# Designing a minibinder against an S24 family peptidase

The target is an S24 family peptidase from Erwiniaceae, possibly a single domain of the full protein.

Target sequence: MGFPSPAQDYIEKSISLDELCISKPHATYFMKAGRNAPTVAIVEGALLVVDSSMTPSDGAVVCAIEEGELVLRRYVKRPVHGLAELEPPCRFTAITSEEEKRNEDQTVWGVVNWWLTPASASDLICVRV

The site centres on a strand running from T28 to A33, preceded by a loop containing I22, K24, P25 and H26. Around these lie helical residues such as L20 and strand residues such as L47, L70, L116 and L124.

The starting binder has 67 residues: NAELLEGPSLEGMLAQAEEIADIITESYIRQGMSPEEAERVRKELVEKLKAEFRRLWEKDEAELRNN

Structure prediction before any mutation:
């Protein structure tokens, strides 16, 4: 007899986890990661689930708009409010008091809720921040 | 750094079920699953994901209507 069929195990796990990861489907966007971010276990080509209705917490991974492009950043509240690159050198861009007043929605599109990576798709990663 | 695939819509979520199933089964093939078994898994995953996405969408739609 060959290997047991792992397909049934993965099917059962995948269905349960996916239910937990999409709580606001009317505010959910699907995106694809354009480069690796190993610090947060995101691989190029990973499917990203972005919730535009969530308020980001300190340290959350967010999707933002910089220079007309959608980028992944770490949201930082302290010591200075702003966005940091996910990988070294982790360059930081402050969000000014004026941007806060106008509304950071123009810069931050949404919080990356979870992602599915091609390299280890049998283990879905759900980030609850 | 990121490419938008689908915005919020039931049709978009259902289309993403296919992509998700492809990603999962490509990983299984890399780990040694035969292409025939992977296709069977892909079909089952697509059906289960679509059912779950439809359920979640309908639940959220009912909640929005109550506002």
């Amino acid at each position: 007899m060959g290997f047991p069929s792992p397909a049934q195990d993965y099917i059962e796990k995948s269905i349960s986890l996916d239910e937990l990861c999409i709580s606001k489907p009317h505010a959910t966007y699907f995106m694809k990661a354009g480069r690796n971010a190993p610090t947060v276990a995101i691989v190029e080509g990973a499917l990203l689930v972005v919730d535009s209705s969530m308020t980001p917490s300190d340290g959350a991974v967010v999707c933002a708009i910089e220079e007309g492009e959608l980028v992944l950043r770490r949201y930082v509240k302290r010591p200075v409010h702003g966005l940091a690159e996910l990988e070294p050198p982790c360059r930081f861009t402050a969000i000014t008091s004026e941007e806060e007043k106008r509304n950071e929605d123009q810069t931050v599109w949404g919080v990356v809720n979870w992602w599915l990576t091609p390299a280890s798709a049998s283990d879905l990663i759900c980030v609850r921040v | 750094n990121a490419e938008l695939l689908e915005g919020p819509s039931l049709e978009g979520m259902l289309a993403q079920a296919e992509e998700i199933a492809d990603i999962i089964t490509e990983s299984y093939i890399r780990q040694g699953m035969s292409p025939e078994e992977a296709e069977r898994v892909r079909k089952e995953l697509v059906e289960k994901l679509k059912a779950e996405f439809r359920r979640l969408w309908e639940k959220d739609e009912a909640e929005l209507r109550n506002n």

Its short N-terminal strand pairs with the target's strand, and two helices cover the neighbouring surface. All structures and outcomes here come from computation rather than experiment. Each mutant is built on, and compared with, the current lead, the best design up to that point.

## The second helix and the target's loop

The first mutant is F53->Y. In the binder's second helix, F53 rests against target I22. Carrying this change, the binder is predicted to be much stronger than the starting design, and it becomes the current lead. Y53 keeps the I22 contact and adds a hydrogen bond to the backbone of target L20, while the first helix gains contacts with target I15, L20 and L124. Tyrosine probably suits this spot because it preserves the ring and offers a hydroxyl to a nearby backbone group.

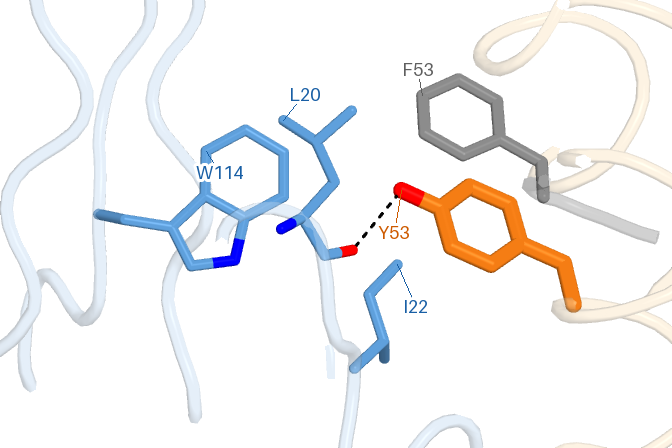
F53->Y beside target L20, I22 and W114, with the old side chain gray, the new one orange and target residues blue. Only one of the repeated predictions is pictured each time, with dashes for its possible hydrogen bonds; the text counts only contacts that most of the models share.

## The binder's strand and first helix

The next mutant pairs L5->M with Q31->D. Strand residue L5 makes a backbone hydrogen bond with target F30 and lies against F30, M31 and K32, while Q31 in the first helix touches target Y10. With both changes, predicted binding appears diminished, and the lead stands. M5 retains leucine's contacts, but D31 has no steady partner and binder S27 loses target L124. The shorter, charged aspartate may be responsible, though neither change is tested alone.

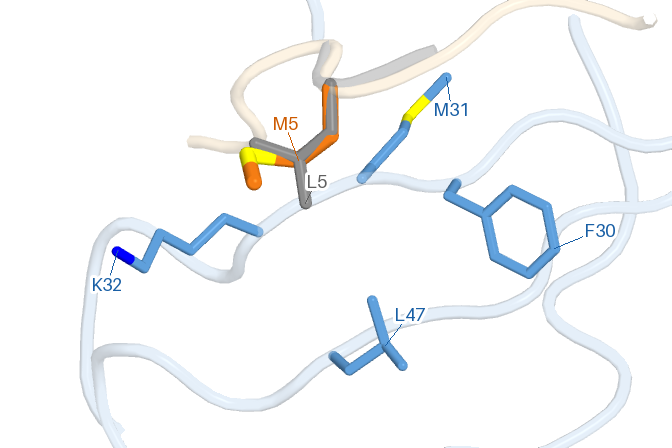
L5->M with target F30, M31, K32 and L47.

I23->H and I24->V alter neighbours in the first helix, where I23 touches target L116 and I24 touches target I15 and L124. The modelled grip loosens greatly, and the mutant is dropped. It cannot be placed reliably on the target. A polar ring and a shorter side chain plausibly fit this hydrophobic patch less well than the isoleucines.

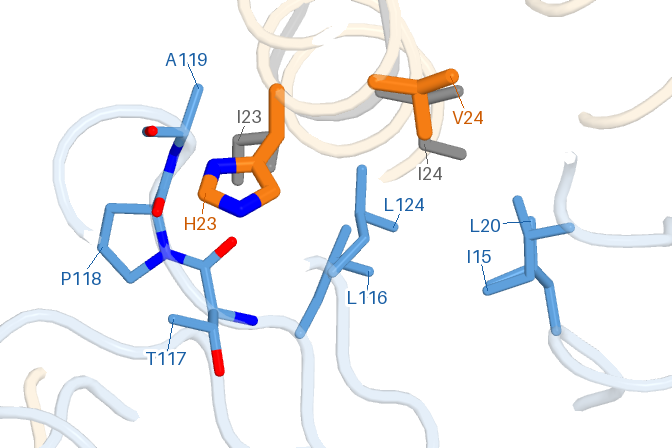
I23->H and I24->V laid onto the earlier pose, near target I15, L20, L116, P118 and L124.

L4->N comes with Q16->N. Binder L4 sits against target Y29 and M31, and Q16 in the first helix meets target F30. The pair is a large predicted loss for binding and is discarded. No dependable complex emerges. Putting a small amide where leucine covered nonpolar side chains is a likely cost, but position 16 may contribute.

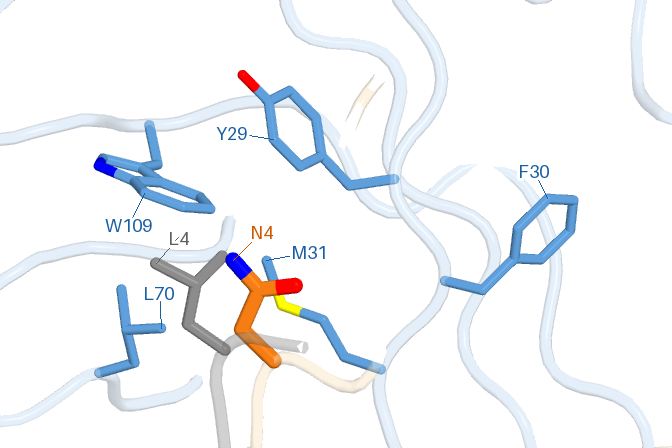
L4->N among target Y29, F30, M31, L70 and W109.

E6->Q and Y28->I change a strand residue that pairs with and touches target F30, and a first-helix residue beside target S14. The computed verdict on binding is essentially unchanged, so the lead stays. Q6 keeps both interactions with F30, I28 touches target Y10 instead, and binder I20 loses target L20. The charge at position 6 seems dispensable, as expected if its main contribution comes from the backbone.

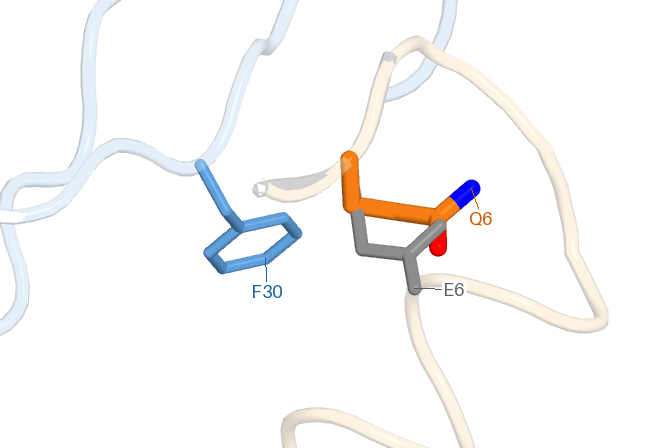
E6->Q beside target F30.

## The helices and strand beside target F30 and H26

Another mutant combines E26->K and L64->F. Binder E26, in the first helix, only grazes target A119, while L64 near the end of the second helix leans on target H26. Predicted affinity is sharply reduced, and neither change is kept. Neither new side chain holds a steady contact, and binder I20 loses target L20. Phenylalanine may fit poorly beside H26, but the charge reversal could also matter.

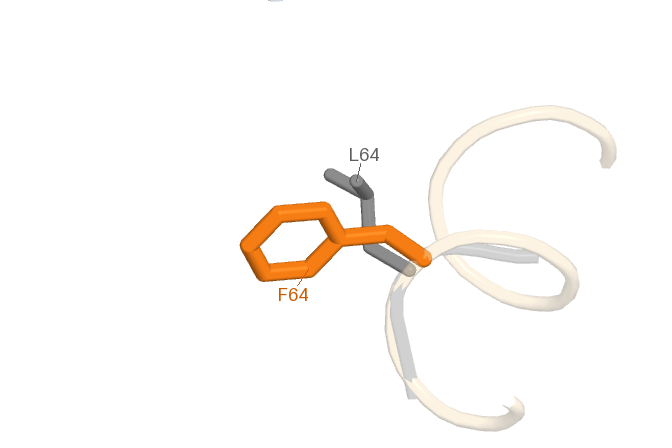
L64->F with the old binder laid onto the new pose and no target residue close enough to draw.

L5->K changes only the strand leucine lying across target F30, M31 and K32. Carrying it, the binder is expected to be far weaker than the current lead, which is retained. The model finds no convincing placement. Lysine probably brings an unwelcome charge into a largely nonpolar contact next to target K32.

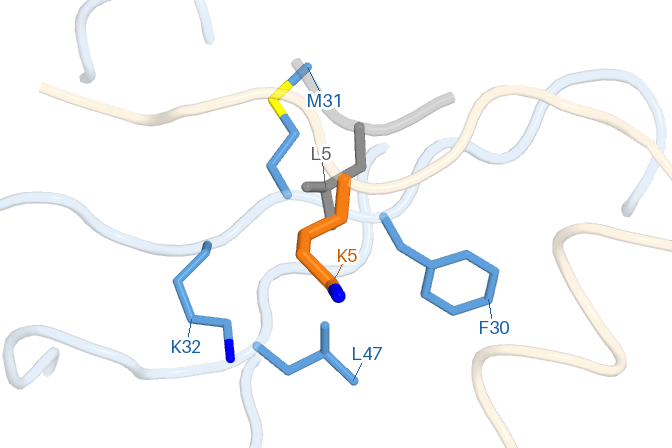
L5->K with target F30, M31, K32 and L47.

D60->T and E61->S both lie in the second helix. D60 contacts target K24, P25 and H26, hydrogen bonding to both the backbone and side chain of H26, which E61 also touches. In their presence, predicted binding appears greatly diminished, and they are set aside. The binding arrangement becomes uncertain. Removing both acids may undo the polar attachment to this loop.

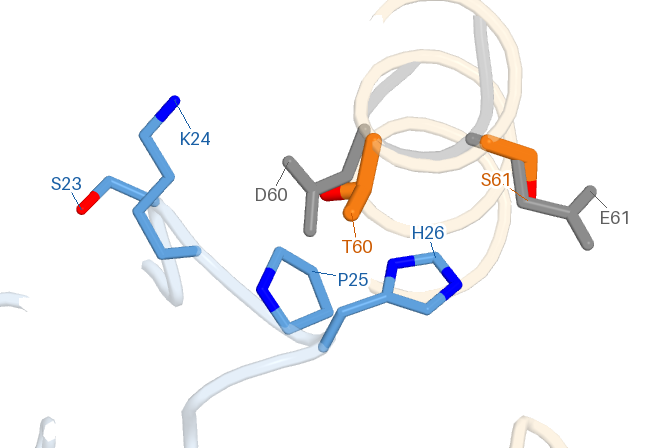
D60->T and E61->S laid onto the earlier pose, beside target S23, K24, P25 and H26.

E6->A trims the strand glutamate that meets target F30. The modelled grip neither tightens nor loosens appreciably, and the lead keeps E6. Alanine preserves the backbone hydrogen bond and the F30 contact, although binder I20 loses target L20. The rest of the glutamate side chain apparently adds little.

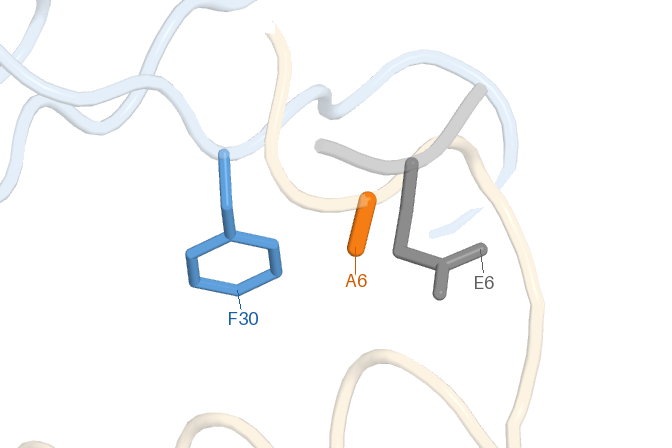
E6->A beside target F30.

Q16->G is combined with D60->E. Binder Q16 touches target F30, and D60 engages target K24, P25 and H26. Together they are a predicted gain for binding, and this mutant becomes the current lead. G16 makes only faint contact with F30. E60 keeps the loop contacts and the bond to the H26 backbone, though the bond to its side chain is absent in this model. Binder M13 gains target T28, and V41 gains target P6. The longer acid or the room left by glycine may let the helices settle better; the credit cannot be divided.

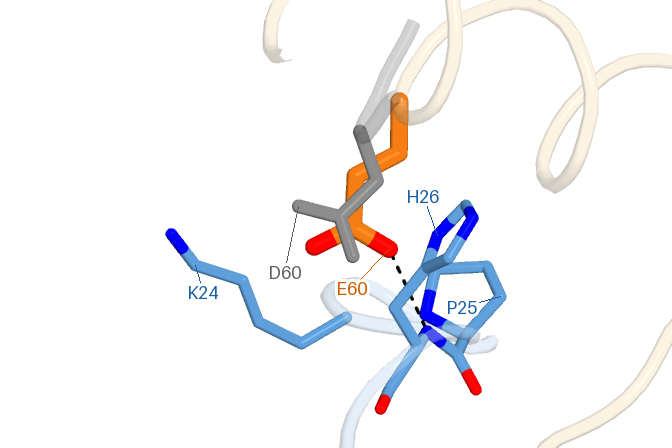
D60->E against target K24, P25 and H26.

## The binder's N-terminus and the flanking contacts

A2->V is tried with E6->A. Binder A2 makes a backbone hydrogen bond with target L70 and touches L72, while E6 meets target F30. The predicted verdict is improved binding, and both changes enter the lead. V2 keeps its backbone bond and nestles among target M31, L48, L70, V71 and L72, while A6 behaves as before. Binder S27 gains a hydrogen bond to the backbone of target S122, and V41 loses target P6. Since E6->A alone made little difference on the previous lead, valine filling a hydrophobic pocket is the likely cause.

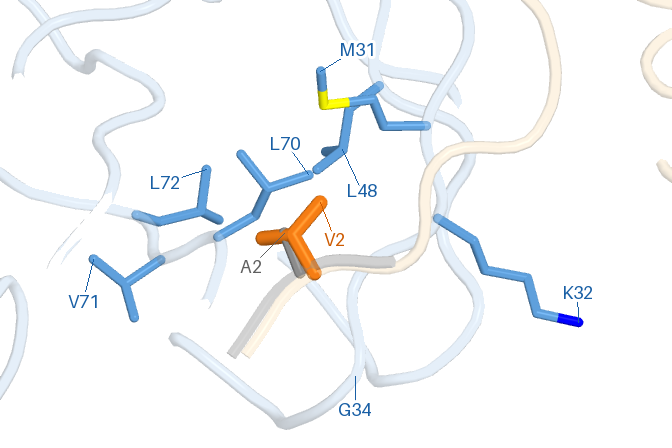
A2->V with target M31, K32, G34, L48, L70, V71 and L72.

R30->M and E60->S affect both helices. Binder R30 hydrogen bonds to the backbone of target A121, and E60 spans target K24 to H26, now bonding to both the backbone and side chain of H26. Computed affinity is greatly reduced, so the lead holds. M30 touches target P118 in place of its hydrogen bond. S60 still touches P25 and bonds to the H26 side chain, but loses K24 and the backbone bond. Binder S27 also loses its bond to target S122. New packing elsewhere apparently fails to compensate for these polar links.

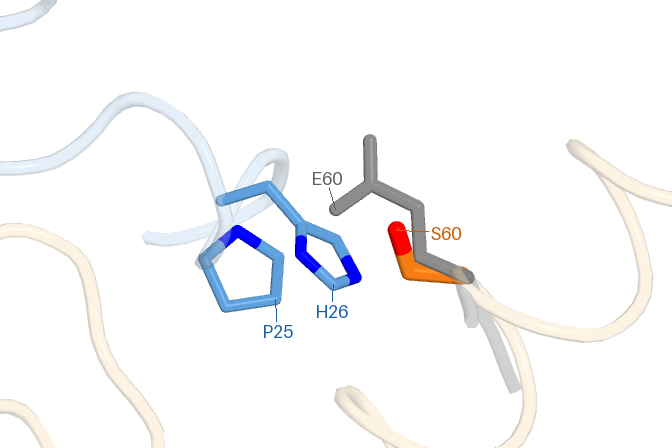
E60->S near target P25 and H26, with the old binder laid onto the new pose.

A6->L and E61->R replace the alanine against target F30 and a glutamate that just brushes target H26. Carrying both, the binder is predicted to be much weaker, and the mutant is rejected. The new residues make much the same contacts, so these do not explain the drop. Elsewhere, binder L5 loses its packing against F30, and S27 and R30 lose their bonds to target S122 and A121, suggesting a less favourable overall fit.

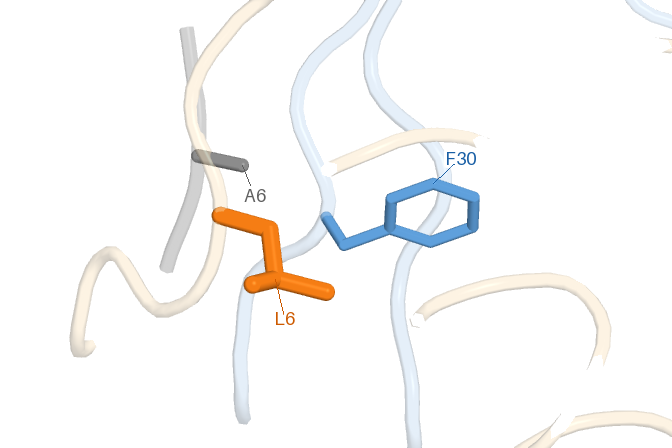
A6->L beside target F30.

N1->D and L64->I lie at opposite ends of the binder. N1 makes a backbone hydrogen bond with target G34, and L64 touches target H26. With these changes, predicted binding appears unaffected, and the lead is left as it is. Both contacts survive, probably because the first needs only backbone and the second accepts a similar aliphatic group.

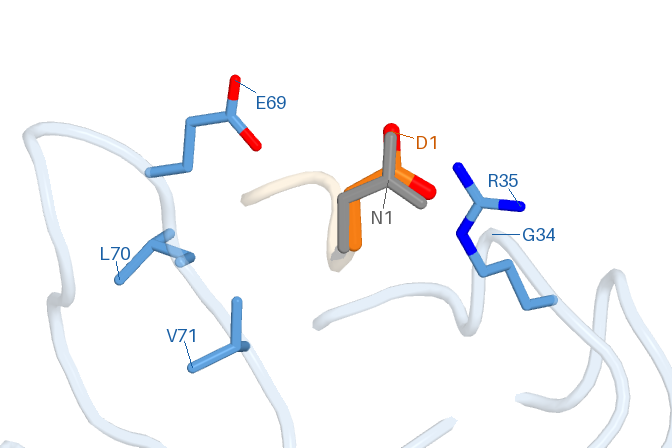
N1->D near target G34, R35, E69, L70 and V71.

## Binder positions 5 and 60

L5->Y is paired with E60->K, replacing the leucine on target F30, M31 and K32 and the acid on target K24, P25 and H26. The modelled grip loosens severely, and the lead is retained. The binder shifts, and neither new residue finds a steady partner. The bonds to target A121 and S122 disappear, as does binder L64's contact with H26. A bulky ring on the strand or a positive charge near target K24 could each be disruptive.

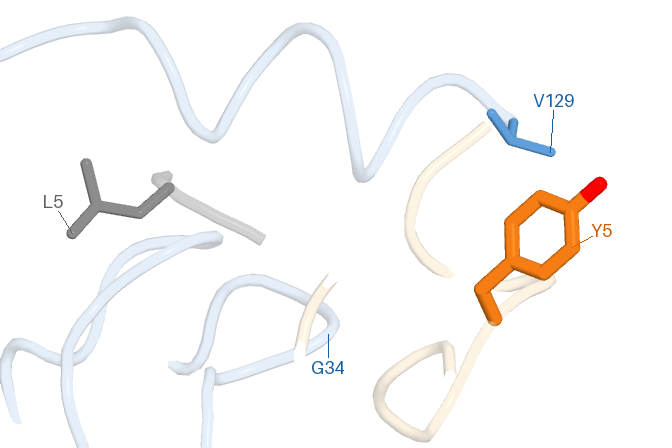
L5->Y near target G34 and V129, with the old binder laid onto the new pose.

E60->W changes only the glutamate that hydrogen bonds to target H26 and touches K24 and P25. It is a large predicted loss for binding and is not adopted. The complex can no longer be modelled with confidence. Tryptophan cannot accept hydrogen bonds as a carboxylate does, and its bulk may crowd the loop.

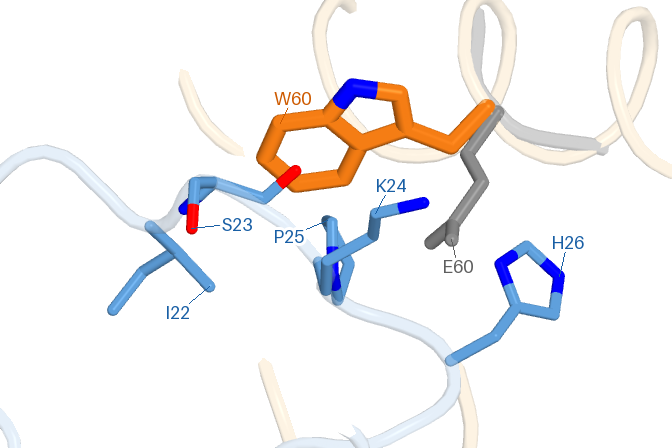
E60->W laid onto the earlier pose, beside target I22, S23, K24, P25 and H26.

## What the target wants

The best design carries A2->V, E6->A, Q16->G, F53->Y and D60->E. It is predicted to bind far better than the start, with a confidently modelled interface.

Final sequence: NVELLAGPSLEGMLAGAEEIADIITESYIRQGMSPEEAERVRKELVEKLKAEYRRLWEKEEAELRNN

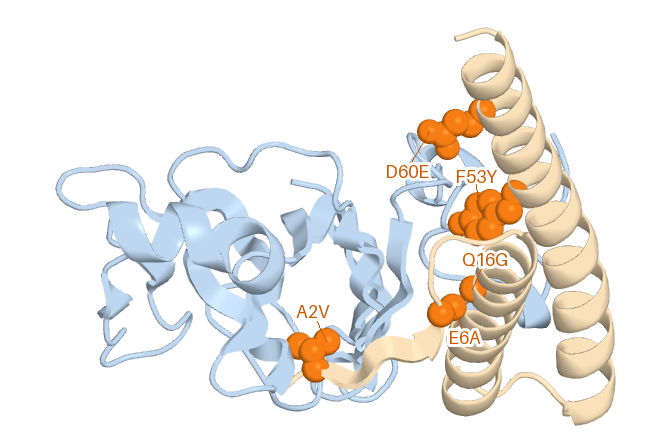
The whole final complex, target pale blue and binder pale orange, with side chains that differ from the start as orange spheres.

The predictions favor a binder strand that pairs with target F30, K32, G34 and L70 and carries aliphatic side chains: valine at position 2 for the pocket around target L48 and L72, and leucines at 4 and 5 for target Y29 to K32. Position 6 accepts glutamate, glutamine or alanine, and positions 1 and 64 tolerate conservative swaps.

On the helices, they favor tyrosine at 53 for target I22 and the L20 backbone, and an acid at 60 for the loop around target H26. Paired changes also support keeping isoleucines at 23 and 24 against target L116 and L124, and the polar R30 and Q31 near target A121 and S122.

The clearest things to avoid are lysine at 5 and tryptophan at 60, each unfavourable alone in the models. More tentatively, avoid polar or smaller residues at 4, 23 and 24, an aromatic ring at 5, and any loss of the acid at 60.